The target was an OB domain-containing protein from Candidatus Lokiarchaeota archaeon.

Target sequence: MMREPAIQRMIVDVKSSDNRVQITGYVKQIVENDHIILNDKTGDIKVDIKVVEFPFKKNDLINAIGELNITTGGEKEIGAEIIQDKNKLNFEYYRKLYEIKKELNLV

Starting antibody Fv, numbered sequentially along each chain: VH: QVQLQESGAGLVKPSETLSLTCGVAGGLVNNEILSWIRQPPGKGLEWIGEIFSLLKTNYNPSLKSRVTISVDTSKSQFSLKLSSVTAADTAVYYCARWVVSDDESDSEEYWGQGTLVTVSS VL: DIQMTQSPSILSASVGDRVTITCRASQSILGYVAWYQQKPGKAPTLVIYDSWALHSGVPSRFSGTESGTEFTLTISSLQPDDFATYYCQQLYSRTWTFGQGTKLEIK

All structures and binding changes came from computational modelling of the interface and were not measured.

## Candidate 1

Light-chain A53R, in CDR-L2, increased predicted affinity and was carried forward. Alanine had only grazed target Y26. Arginine packed against that ring and hydrogen-bonded to the target's N59 backbone and to both the backbone and side chain of N87. Its reach and multiple hydrogen-bond donors probably suited this polar patch.

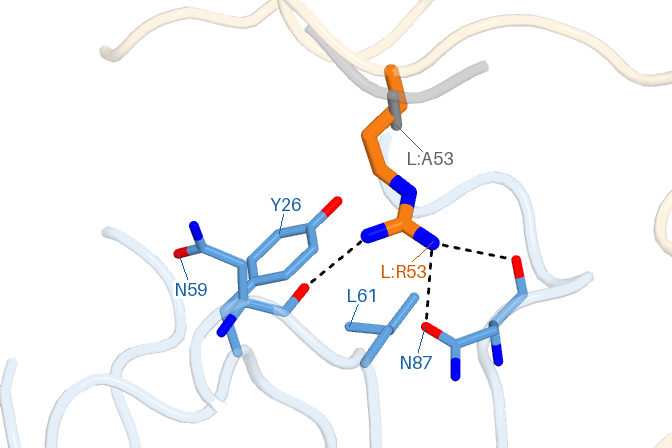
Light-chain A53R near target Y26, N59, L61 and N87, with the old side chain gray, the new one orange and target residues blue. In every panel, a dashed line is a polar contact in that particular model; the text follows the consensus of the predictions, so the two can differ.

## Candidate 2

Heavy-chain F52V, in CDR-H2, outperformed the parent sequence in silico and was retained. Valine kept phenylalanine's contacts with target L97 and I100 and added K96. Heavy-chain I33, E50 and K56 also gained packing, suggesting that a smaller hydrophobic residue let its neighbours settle against the target helix.

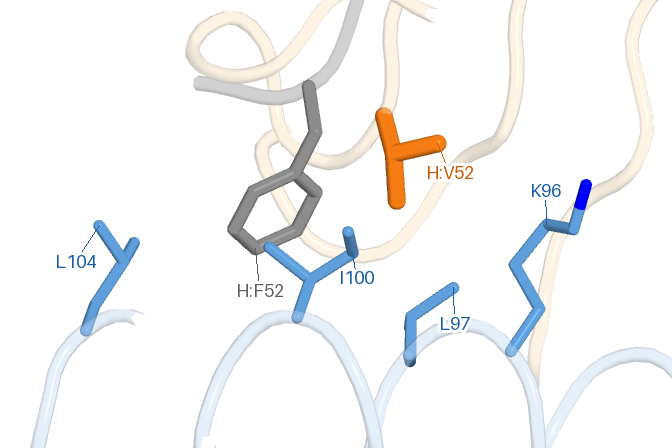
Heavy-chain F52V beside target K96, L97, I100 and L104.

## Candidate 3

Light-chain G31E, in CDR-L1, was expected to reduce affinity and was dropped. Glutamate kept the backbone hydrogen bond to target K41 and added packing there. However, hydrogen bonds from light-chain L30 to target K41 and from light-chain R53 to the target N87 backbone disappeared. Accommodating a side chain may have disturbed the loop, despite the complementary charge.

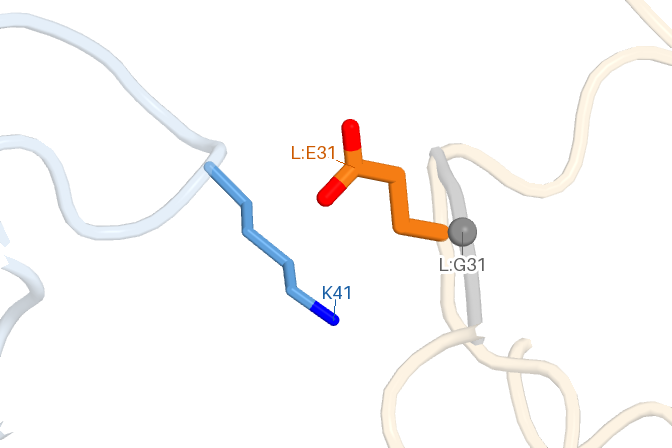
Light-chain G31E beside target K41.

## Candidate 4

With heavy-chain V52Y and L55D in CDR-H2 and light-chain W96Q in CDR-L3, predicted affinity was far lower, and none was kept. Tyrosine retained target I100 but lost K96 and L97, aspartate lost leucine's marginal contact with target L104, and glutamine only brushed target K96, where tryptophan had packed. Heavy-chain K56 also lost its salt bridge to target E103. Poorer packing along the helix was a plausible cause, though no change was isolated.

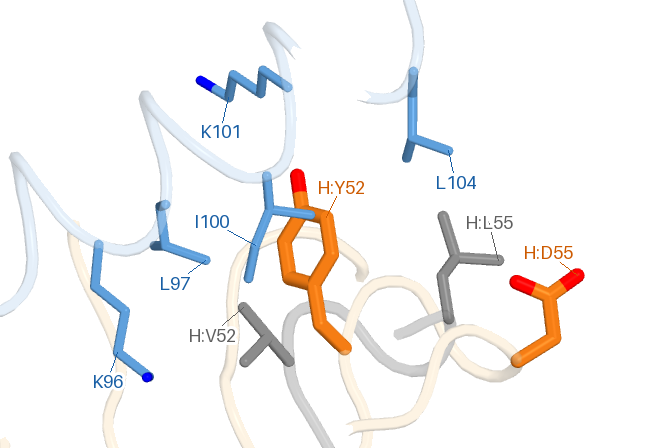
Heavy-chain V52Y and L55D with target K96, L97, I100, K101 and L104.

## Candidate 5

Together, heavy-chain W98F, V100I and E108D in CDR-H3 were expected to enhance affinity, and all entered the parent sequence. Phenylalanine preserved packing on target Y93, while isoleucine kept target Y93 and L97 but lost Y94. Aspartate packed on target Y93, which glutamate had scarcely reached, and hydrogen-bonded to N90. Heavy-chain D102 gained contacts with target K86, K88 and L89 as heavy-chain D106 and S107 lost some, so the benefit may have reflected a broader loop adjustment.

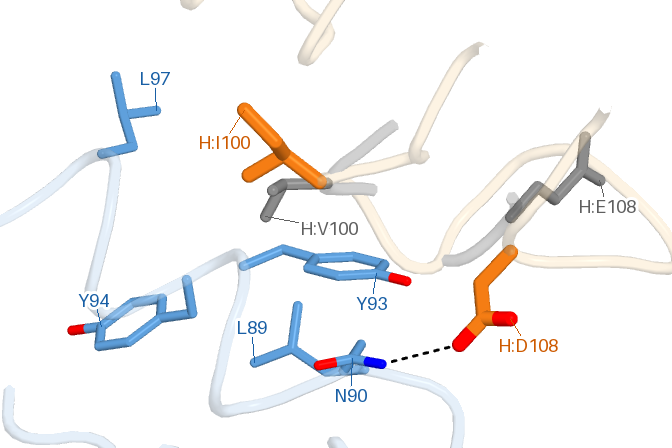
Heavy-chain V100I and E108D with target L89, N90, Y93, Y94 and L97.

## Candidate 6

Light-chain W96T, in CDR-L3, left predicted affinity about the same and was not adopted. Tryptophan had packed against target Y93 and K96, whereas threonine made no consistent contact. Heavy-chain D108 also lost its hydrogen bond to target N90. The contacts did not explain why these losses were tolerated.

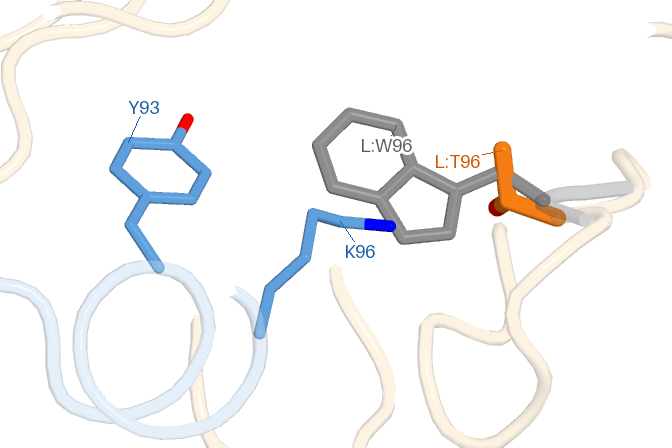
Light-chain W96T near target Y93 and K96.

## Candidate 7

Light-chain Y92W, in CDR-L3, was expected neither to help nor to hurt, so tyrosine stayed. Both aromatic residues packed on target R95 and hydrogen-bonded to it through their backbone. The larger ring found no additional partner.

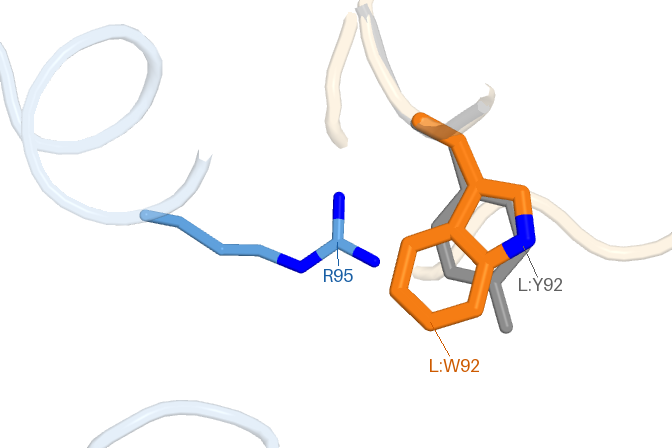
Light-chain Y92W beside target R95.

## Candidate 8

At the same position, light-chain Y92T roughly matched the parent sequence in silico and was set aside. Threonine exchanged the contacts with target R95 for a backbone hydrogen bond to K96. Light-chain L30 and Y32 gained backbone hydrogen bonds to target R95 and E92, respectively, perhaps offsetting packing lost by heavy-chain E50 and V52.

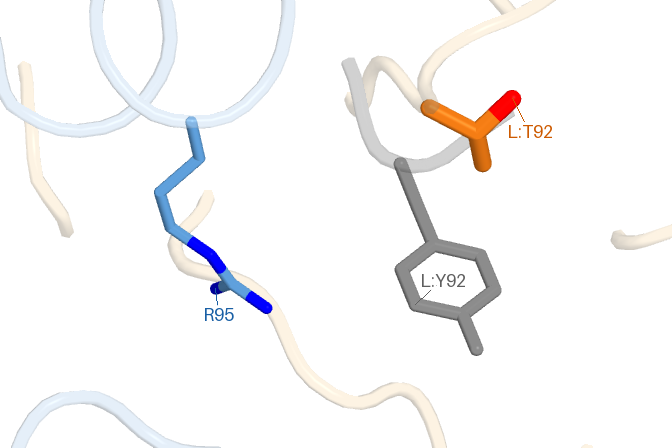
Light-chain Y92T beside target R95.

## Candidate 9

Heavy-chain F98K, I100V and D108F, all in CDR-H3, sharply decreased predicted affinity and were discarded. The complex could not be modelled reliably, leaving the new contacts unknown. Placing a charge where phenylalanine had packed on target Y93, or a bulky ring where aspartate had bonded to target N90, could have been disruptive.

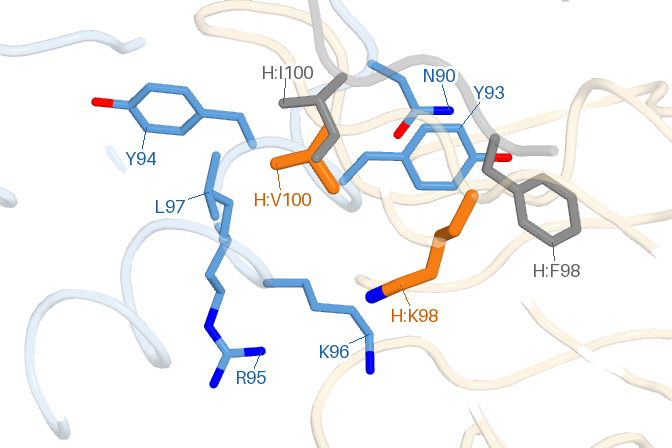
Heavy-chain I100V and F98K laid onto the earlier design's pose, with target N90 and Y93 through L97.

## Candidate 10

With heavy-chain I100V alone, predicted affinity was essentially unchanged, and isoleucine remained. Valine kept target Y93 and L97 and added Y94, although the hydrogen bond from heavy-chain D108 to target N90 was lost. Either branched residue appeared adequate, pointing to positions 98 and 108 as the likelier sources of the outcomes of candidates 5 and 9.

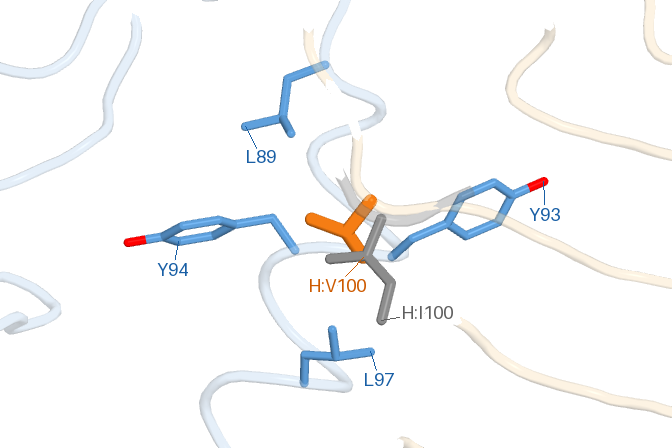
Heavy-chain I100V with target L89, Y93, Y94 and L97.

## Candidate 11

Light-chain L30Y, in CDR-L1, had little effect on predicted affinity and was not retained. Both residues hydrogen-bonded to target K41 through the backbone, which probably made side-chain identity less important.

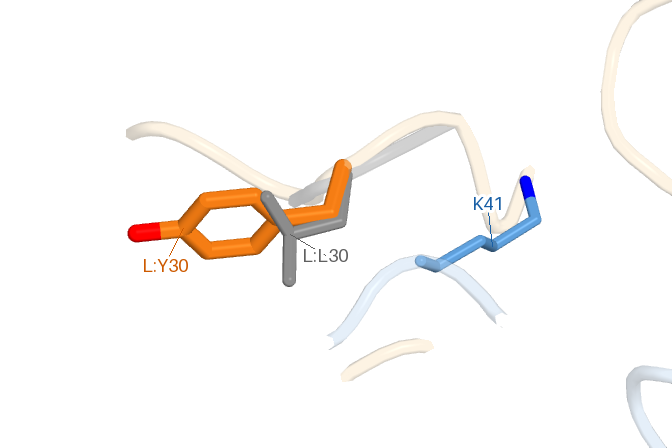
Light-chain L30Y near target K41.

## Candidate 12

Light-chain R94S, in CDR-L3, performed like the parent sequence in silico, and arginine was kept. Serine preserved the backbone hydrogen bond to target K96 but lost the salt bridge to E103. That pairing may have added little because heavy-chain K56 also engaged the same glutamate.

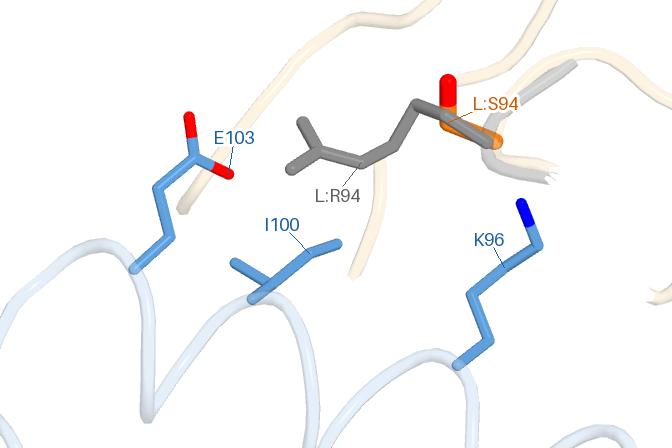
Light-chain R94S with target K96, I100 and E103.

## Candidate 13

After light-chain L91S, in CDR-L3, predicted affinity stayed about level, and the parent sequence stood. Leucine had packed on target E92 and Y93. Serine lost Y93 but added a hydrogen bond to E92 and a backbone hydrogen bond to target R95, apparently an even trade of packing for polar contacts.

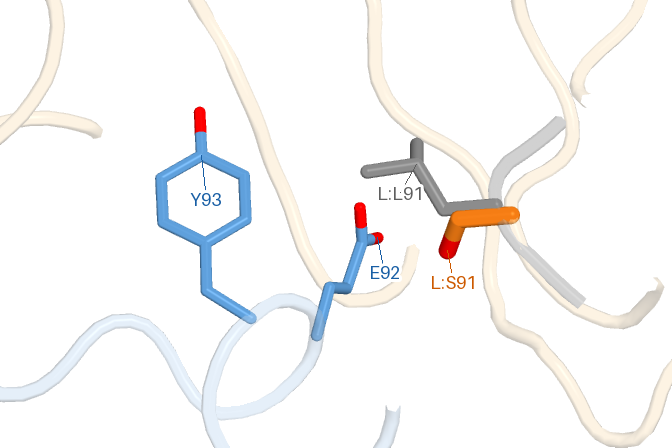
Light-chain L91S beside target E92 and Y93.

## Candidate 14

Light-chain W52L, in CDR-L2, was expected to leave affinity much the same and was not carried forward. Tryptophan had rested against target Y26 and N59, while leucine had no stable contact. No new interaction accounted for the tolerance.

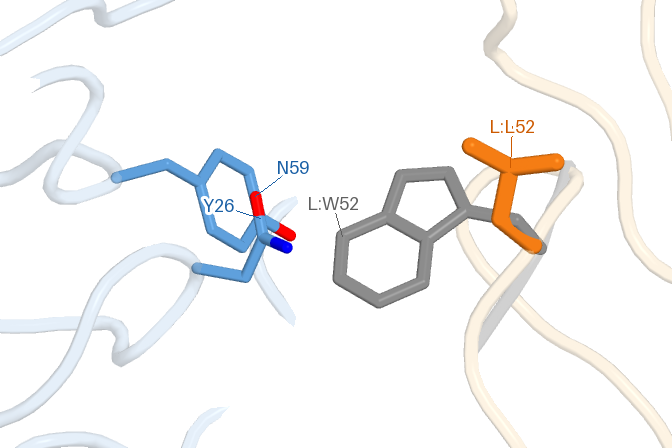
Light-chain W52L near target Y26 and N59.

## Candidate 15

Heavy-chain V99I, in CDR-H3, made no appreciable difference to predicted affinity, so valine remained. Both residues only skimmed target Y93, and the extra methylene gained no packing. The hydrogen bond between heavy-chain D108 and target N90 again disappeared without evident cost.

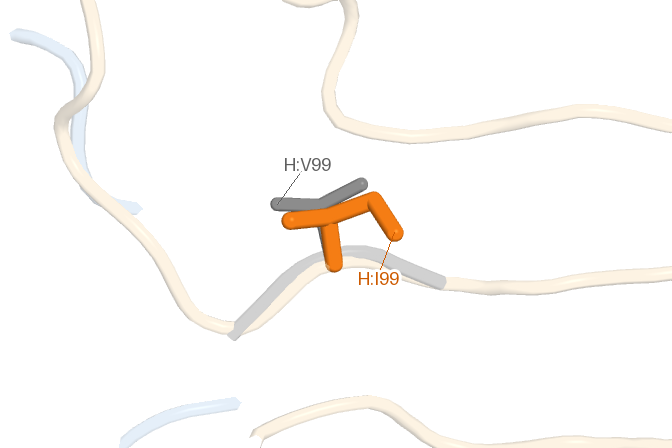
Heavy-chain V99I, with no target residue close enough to be drawn.

## Candidate 16

Heavy-chain E104G, in CDR-H3, was expected to help and was accepted. Glutamate had lacked a consistent contact, whereas glycine and neighbouring heavy-chain D103 both formed backbone hydrogen bonds to target K86. Heavy-chain I100 gained packing on target L89 and Y94, although heavy-chain D102 lost its salt bridge to target K86 and its packing on K88. Glycine's flexibility may have let the loop fit more closely.

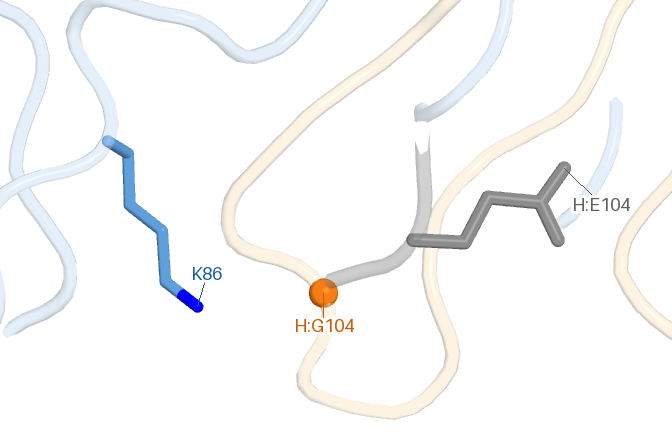
Heavy-chain E104G near target K86, with the old binder laid onto the new pose.

## Final design and predicted preferences

Candidate 16 was the best overall, with far higher predicted affinity than the starting design. It carried light-chain A53R and heavy-chain F52V, W98F, V100I, E104G and E108D.

Final sequence: VH: QVQLQESGAGLVKPSETLSLTCGVAGGLVNNEILSWIRQPPGKGLEWIGEIVSLLKTNYNPSLKSRVTISVDTSKSQFSLKLSSVTAADTAVYYCARFVISDDGSDSDEYWGQGTLVTVSS VL: DIQMTQSPSILSASVGDRVTITCRASQSILGYVAWYQQKPGKAPTLVIYDSWRLHSGVPSRFSGTESGTEFTLTISSLQPDDFATYYCQQLYSRTWTFGQGTKLEIK

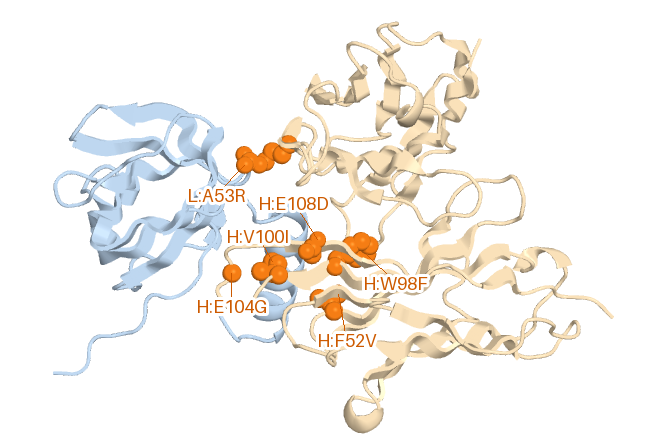
The final complex, with the target pale blue, the binder pale orange and side chains that differ from the start as orange spheres.

Along the target helix bearing Y93, K96, L97 and I100, the predictions favored hydrophobic packing from the heavy chain: compact valine at 52, an aromatic ring at 98, and isoleucine or valine at 100. Heavy-chain E50 and K56, never varied, supplied salt bridges to target K96 and E103.

Around target Y26, N59 and N87, they favored a long hydrogen-bond donor, arginine, at light-chain 53. Near target K86 and N90, they favored glycine at heavy-chain 104 and possibly aspartate at 108, which was tested only in combination. Light-chain 30, 52, 91, 92, 94 and 96 tolerated the single changes tried, even when contacts were lost.

The predictions argued against replacing light-chain G31 with glutamate or placing a bulky aromatic at heavy-chain 52. On the evidence of a combined change alone, they also disfavored lysine at heavy-chain 98 together with phenylalanine at 108.